# Mutating a minibinder against ribosomal protein bS6

The target is small ribosomal subunit protein bS6 from *Bifidobacterium longum*.

Target sequence: MMSAHKYELMFIADPELDERGLKKLTEQYLELVTKEGGSFDEPDYWGRRKLAYEIAGKTEGNYVVVKYTAEPATSDELDRVLNLNESVIRTKILRKG

Starting binder sequence: MKEKIKKKLVKLLKKVMKKSKNGKVSKKAFETLIESFIKILEKAEDEEDREALKDFIFMLEVASSSQSAEALKDVEKEILR

Backbone model:
Amino acid sequence: MMSAHKYELMFIADPELDERGLKKLTEQYLELVTKEGGSFDEPDYWGRRKLAYEIAGKTEGNYVVVKYTAEPATSDELDRVLNLNESVIRTKILRKG
Amino acid sequence: MKEKIKKKLVKLLKKVMKKSKNGKVSKKAFETLIESFIKILEKAEDEEDREALKDFIFMLEVASSSQSAEALKDVEKEILR
Repeated sequence: MMSAHKYELMFIADPELDERGLKKLTEQYLELVTKEGGSFDEPDYWGRRKLAYEIAGKTEGNYVVVKYTAEPATSDELDRVLNLNESVIRTKILRKG
Repeated sequence: MKEKIKKKLVKLLKKVMKKSKNGKVSKKAFETLIESFIKILEKAEDEEDREALKDFIFMLEVASSSQSAEALKDVEKEILR
């Protein structure tokens, strides 16, 4: 129906989330992409890193970067649901193409 | 975002982009750029400006990991939106 575009998802998750929980959370959100006919590259998990500035009382966070292809509506929904999750402390989605 | 801040951020970005070699920028140049953005954030009082600066810093952190000069153009586009 609508054309698919290339996106880059970047988010920071709660530093207390362990590796297994972070992967599960990430994969659950990326199901929105595949459910609607999109695709994603293997997520890049940076691990726990110091933040450049304090967010919600946190000085560290778990960084995740994912490149994906989806229709704009799917990307908007992904952005919306990530922003509602208390374990996700910052999200940025960029359209690459 | 205040036009004065936008111009300052773009000027800093372009300075670093000119230092690129084969599409890459050194990690040190990225670190200096990020520090400059953080100093601007520390002085910014407008909450919308502060939130935007946090996004730009986040984007620079991601761009630094790949040392991508091209990713700096993405940051510039976001600043100028």

All structures and outcomes here are computational predictions, untested by experiment.

## 1. E51D+F58L

In binder helix 3, Glu51 forms a salt bridge with target Arg90, while Phe58 lies against target Met10, Phe11, Ile12, Tyr63, Arg90 and Lys92. The predicted affinity of this mutant exceeds that of the starting design, and it becomes the parent sequence.

Asp51 keeps the salt bridge. Leu58 covers only target Met10, Ile12 and Tyr63, and binder Met59 now reaches Met10 too. Leucine may fit this hydrophobic patch more comfortably, although the two mutations cannot be judged separately.

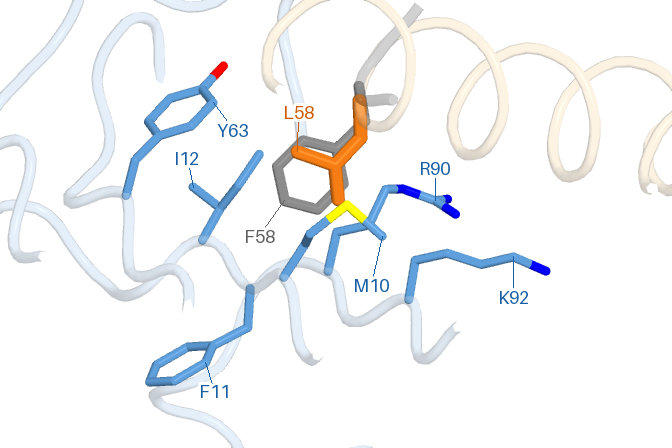
F58L, with the old side chain gray, the new one orange, and target residues including Met10, Ile12 and Tyr63 blue. Each close-up shows one of several predicted models, with close polar atoms joined by dashes; a bond that most other predictions lack is treated as absent in the text.

## 2. S66Y

Binder Ser66, in helix 3, makes no lasting target contact. With S66Y, modeled binding appears unaffected, and the parent sequence is kept. The tyrosine only grazes target Glu8 and Val65, probably burying too little surface to matter.

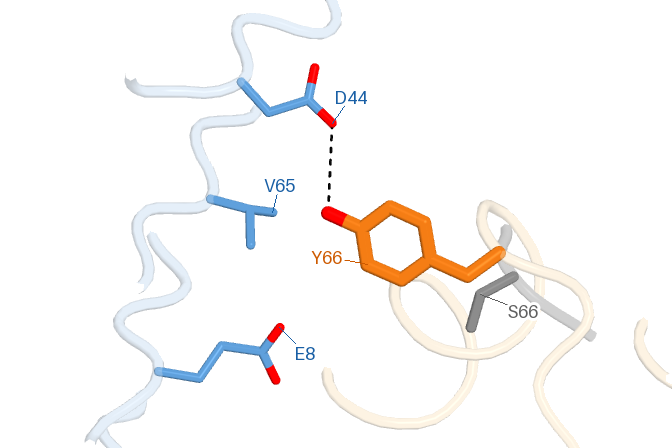
S66Y with target Glu8, Asp44 and Val65.

## 3. V25I

Val25 sits in a binder loop, off the interface. When V25I is modeled, the complex is about as stable as before, so valine stays. Isoleucine likewise finds no partner on the target.

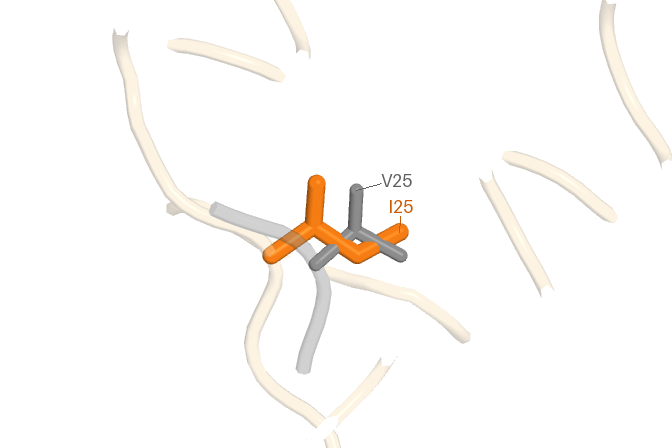
V25I, with no target residue near enough to draw.

## 4. E42N

Glu42, in binder helix 2, has no regular partner on the target. E42N is predicted to be binding-neutral and is not retained. Asparagine also stays unengaged, suggesting that the charge here contributes little to recognition.

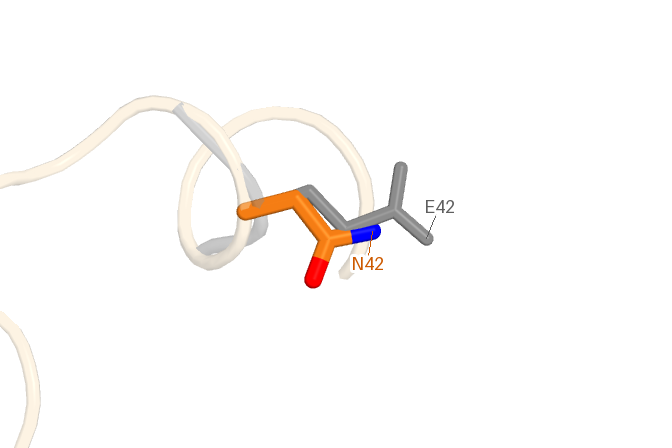
E42N, with no target residue within drawing range.

## 5. L58Y+E78P

Binder Leu58 rests on target Met10, Ile12 and Tyr63. Glu78, in binder helix 4, pairs with target Lys92 and touches Leu94. The computed affinity of the mutant trails far behind that of the parent sequence, which stands.

The mutant cannot be placed reliably on the target, so its contacts are unknown. Tyrosine may crowd the hydrophobic patch, while proline removes a charge and tends to disrupt helices. Either could be responsible.

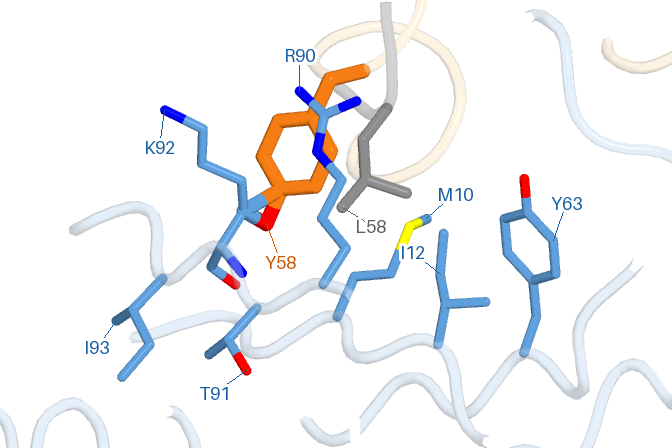
L58Y with target residues including Met10, Ile12 and Tyr63.

## 6. L58G

This mutation alters only binder Leu58, the partner of target Met10, Ile12 and Tyr63. In its presence, predicted binding is greatly diminished, and leucine is kept. No dependable binding geometry emerges. Glycine has no side chain to cover the patch, which suggests that nonpolar packing here anchors the interface, though its flexibility may also weaken the helix.

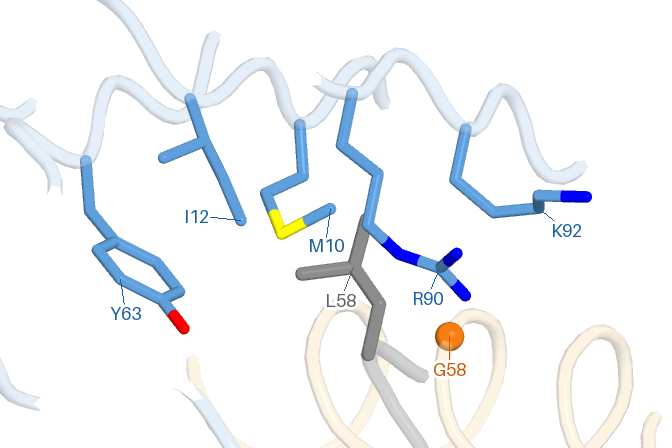
L58G with target Met10, Ile12, Tyr63, Arg90 and Lys92.

## 7. L58I+D74R

Binder Leu58 covers the hydrophobic patch, and Asp74, in helix 4, touches target Leu94 and forms a salt bridge with Lys96. When both mutations are modeled, the complex is strongly destabilized, and neither is kept.

Ile58 still meets target Met10 and Ile12 but trades Tyr63 for Tyr53 and Arg90. Arg74 stays against target Leu94 and loses the salt bridge. The branched shape of isoleucine, the charge reversal, or both may account for the loss.

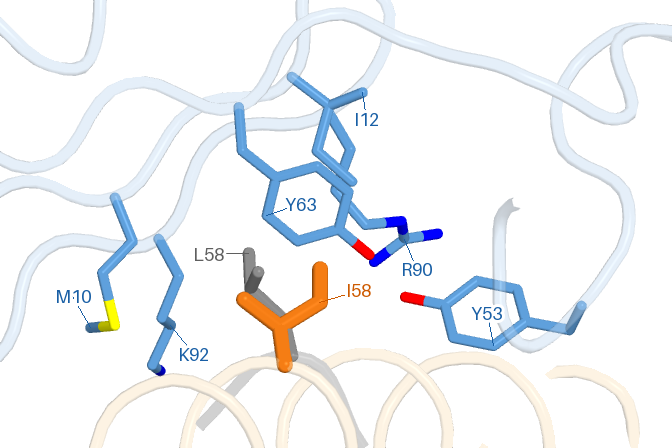
L58I with target residues including Met10, Ile12, Tyr53 and Tyr63.

## 8. I57M

Ile57, in binder helix 3, leans on Tyr53 in a target loop. I57M is a predicted loss for binding and is discarded. Methionine touches the same ring, so the contacts do not explain the result. Its more flexible chain may cost more to immobilize.

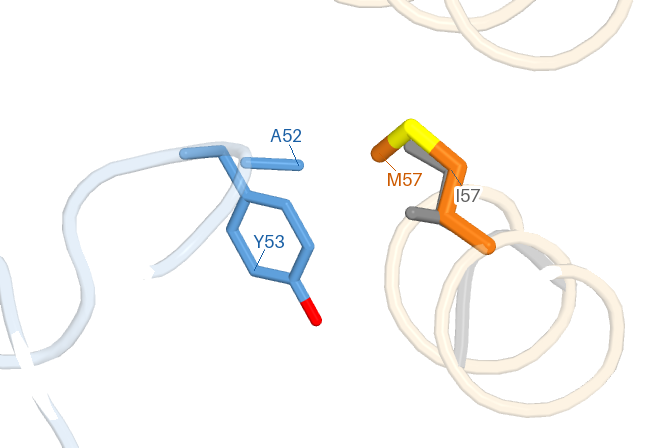
I57M with target Ala52 and Tyr53.

## 9. K54G

Lys54, in binder helix 3, lies against target Tyr53 and Arg90, making a backbone hydrogen bond with the former and bringing positive charge close to the latter. The predicted affinity conferred by K54G far exceeds that of the parent sequence, and the mutation is carried forward.

Gly54 only brushes those two residues. Relief of charge repulsion or crowding beside target Arg90 probably outweighs the lost contacts: a side chain can touch the target and still be a liability.

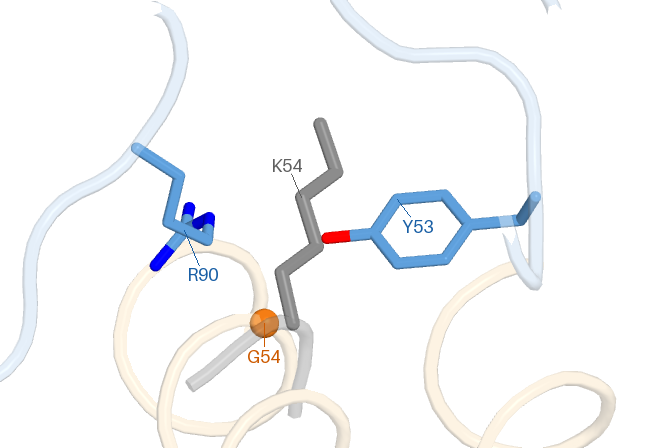
K54G with target Tyr53 and Arg90.

## 10. L58M+E78N

Binder Leu58 now touches target Arg90 as well as Met10, Ile12 and Tyr63, while binder Glu78 still engages target Lys92 and Leu94. With both mutations, modeled binding appears sharply diminished, and the parent sequence is unchanged.

Met58 leaves target Tyr63 and reaches Thr91 and Lys92. Asn78 offers Lys92 a hydrogen bond in place of a salt bridge, and neither it nor binder Asp74 holds target Leu94. Poorer packing and weaker electrostatic attraction are both plausible causes.

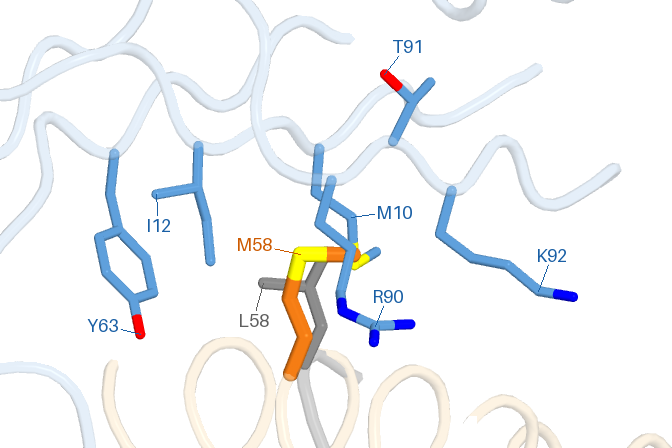
L58M with target residues including Tyr63, Thr91 and Lys92.

## 11. D55N+D74I+E78Q

Binder Asp55, in helix 3, forms a salt bridge with target Arg90, as binder Asp74 and Glu78 do with target Lys96 and Lys92. When the mutant is modeled, the complex is destabilized, so the acids stay.

Asn55 and Gln78 hydrogen-bond to the same partners, Ile74 keeps only target Leu94, and binder Met59 slips off target Met10. Taken together, neutral side chains seem to suit this basic surface less well than carboxylates.

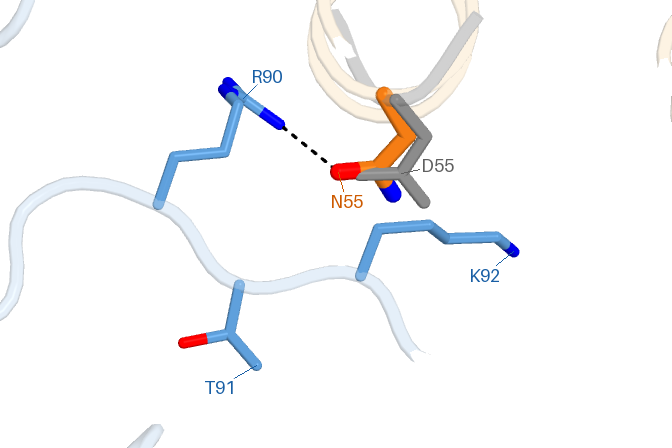
D55N with target Arg90, Thr91 and Lys92.

## 12. E61A+E78F

Glu61, in binder helix 3, lies against target Tyr63 and hydrogen-bonds to it. Binder Glu78 pairs with target Lys92 beside Leu94. E61A+E78F is a large predicted loss for binding and is dropped. The bound arrangement is too uncertain to interpret. Neither new side chain can make the former polar interactions, which may explain the loss without showing which matters more.

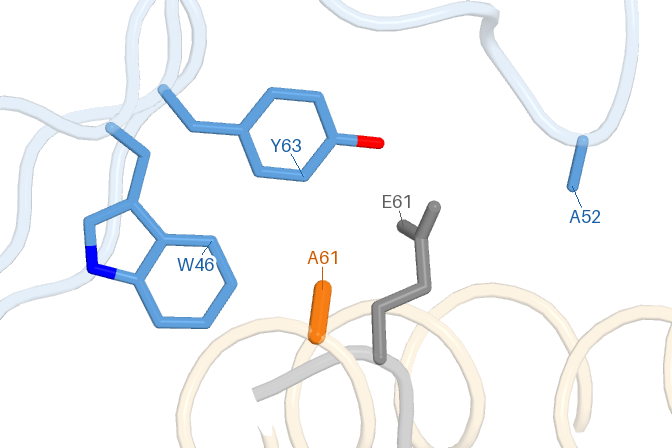
E61A with target Trp46, Ala52 and Tyr63.

## 13. L58M+S65E+D74Y

Binder Leu58 occupies the hydrophobic patch, Ser65 in the same helix touches target Trp46, and binder Asp74 pairs with target Lys96. The mutant's expected affinity trails that of the parent sequence, which is retained.

Met58 again gives up target Tyr63, Glu65 remains against target Trp46, and Tyr74 replaces the salt bridge with packing and a hydrogen bond to the Lys96 backbone. The shifted packing and missing ion pair are possible causes, but no mutation is isolated.

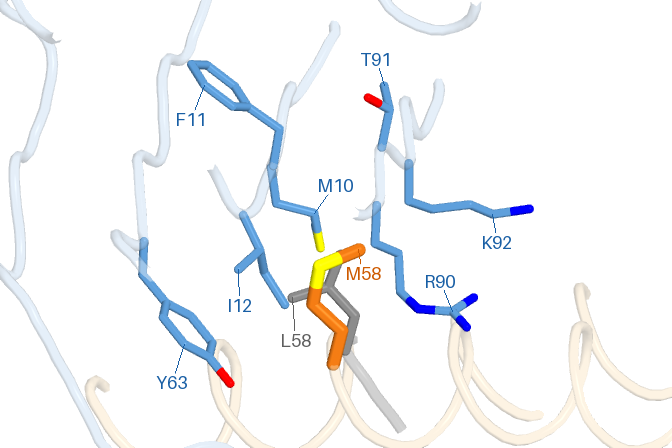
L58M with target residues including Met10, Phe11, Ile12 and Tyr63.

## 14. S65H

Binder Ser65 presents a small side chain to target Trp46. In the presence of S65H, computed binding appears enhanced, and this mutant becomes the parent sequence.

His65 also lies on Trp46, where its ring probably offers the indole a broader surface. Elsewhere, binder Gly54 gains a backbone hydrogen bond with target Arg90, binder Asp55 adds a salt bridge with target Lys92, and binder Leu58 leaves Arg90. A subtle reseating of the helix may therefore contribute.

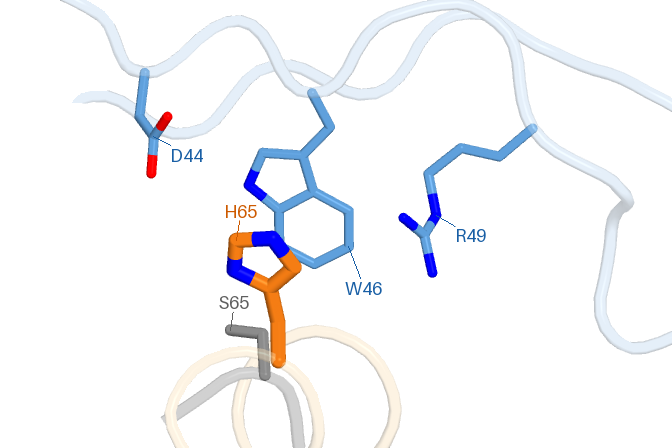
S65H with target Asp44, Trp46 and Arg49.

## 15. L13I+I38V+S66Y

Binder Leu13, in helix 1, and Ser66 lack persistent target contacts, while Ile38, in helix 2, meets target Ala52 and Tyr53. When the mutations are modeled together, the complex is stabilized, and all three enter the parent sequence.

Ile13 stays off the interface and Val38 keeps the same partners. Tyr66 hydrogen-bonds to target Asp44 and Trp46 and lies against Trp46 and Val65. Binder Glu61 and Glu78 lose packing with target Ala52 and Leu94, respectively, and binder Arg81 no longer sits near the like-charged target Lys92. The tyrosine is a tempting explanation, but S66Y alone is predicted to be neutral in mutant 2, so any benefit may depend on His65 or the accompanying mutations.

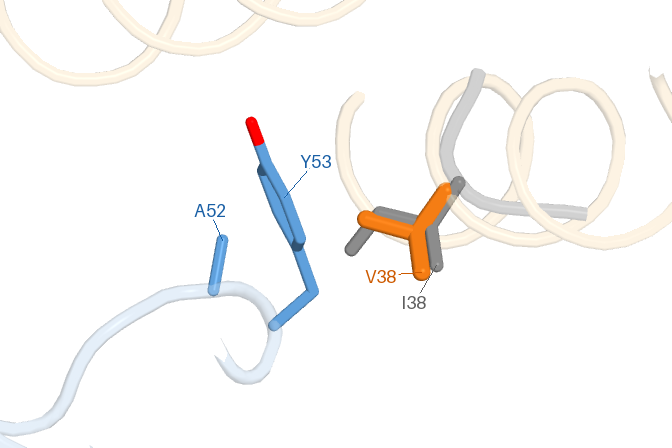
I38V with target Ala52 and Tyr53.

## 16. G54L+D55A+E78K

Binder Gly54 makes a backbone hydrogen bond with target Arg90. Binder Asp55 pairs with target Arg90 and Lys92, and binder Glu78 with Lys92. This combination is a severe predicted loss for binding and is rejected.

Leu54 presses on target Tyr53, Ile55 and Arg90, Ala55 scarcely reaches target Lys92, and Lys78 puts a like charge beside that lysine. Binder Ile57 and Tyr66 lose target Tyr53 and Val65, although binder Glu61 regains target Ala52. Lost salt bridges, repulsion and added bulk could all contribute.

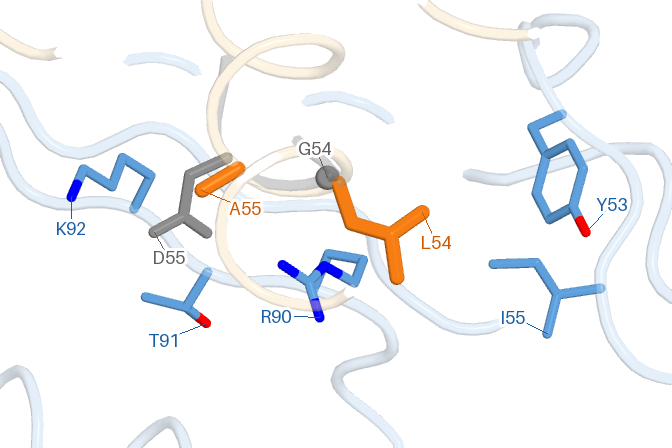
G54L+D55A with target residues including Tyr53, Arg90 and Lys92.

## 17. G54A

Binder Gly54 meets target Arg90 through a backbone hydrogen bond. The predicted affinity conferred by G54A roughly equals that of the parent sequence, so glycine stays. Alanine rests against Arg90 instead, suggesting that a small, uncharged residue is sufficient here.

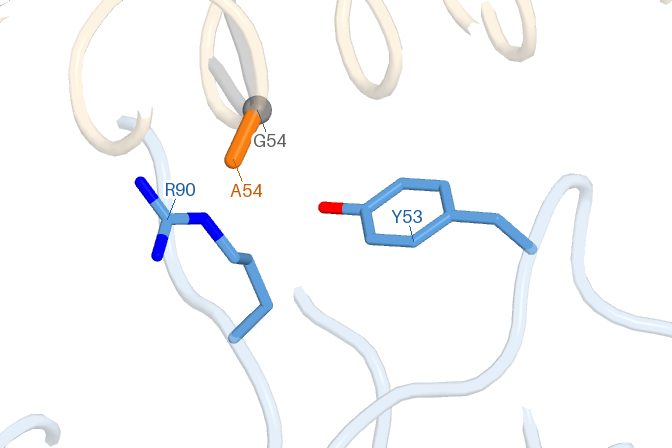
G54A with target Tyr53 and Arg90.

## 18. S64E

Ser64 belongs to binder helix 3 but does not consistently touch the target. With S64E, modeled binding appears unaffected, and the mutation is not adopted. Glutamate finds no partner either, which probably explains the lack of effect.

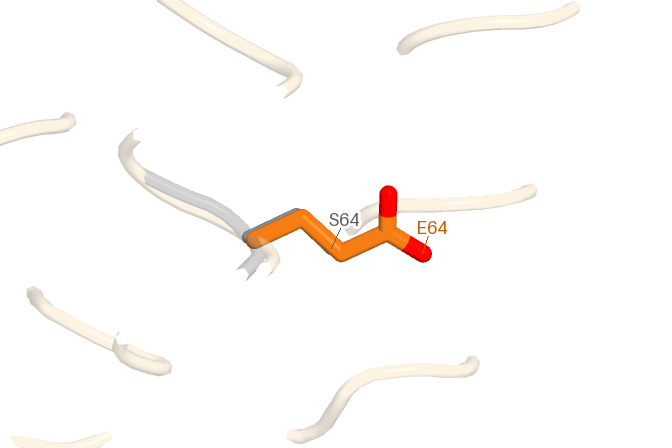
S64E, with no target residue close enough to show.

## What bS6 asks of a binder

The best design carries L13I+I38V+E51D+K54G+F58L+S65H+S66Y. It is predicted to bind far better than the starting sequence, through a confidently modeled interface.

Final binder sequence: MKEKIKKKLVKLIKKVMKKSKNGKVSKKAFETLIESFVKILEKAEDEEDRDALGDFILMLEVASHYQSAEALKDVEKEILR

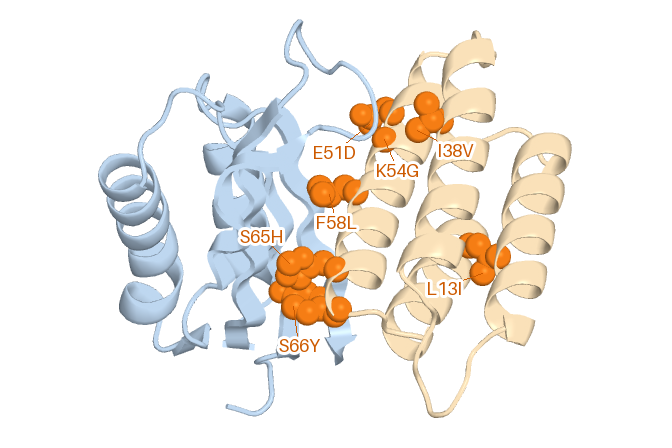
The final complex, with the target pale blue, the binder pale orange and the mutated side chains as orange spheres.

The predictions favor a helix laid across the target's strands, with a nonpolar center. Binder Leu58 covers target Met10, Ile12 and Tyr63, supported by binder Met59 and Val62. Every mutant replacing that leucine fares worse, although only glycine is tested alone. Binder Val38, Leu41 and Ile57 hold target Tyr53, with isoleucine preferred to methionine at 57.

Acids are favored opposite target Arg90, Lys92 and Lys96, at binder positions 51, 55, 74 and 78, while binder Glu61 hydrogen-bonds to target Tyr63 and the Ala52 backbone. Binder position 54 is best small and neutral, as glycine or alanine. Around target Trp46, the models favor rings: histidine at binder position 65 and, less certainly, tyrosine at 66.

Single mutations off the interface, at binder positions 25, 42 and 64, offer no predicted gain. The models argue against stripping the side chain from position 58, neutralizing the interfacial acids together, and placing positive charge beside the target's basic residues.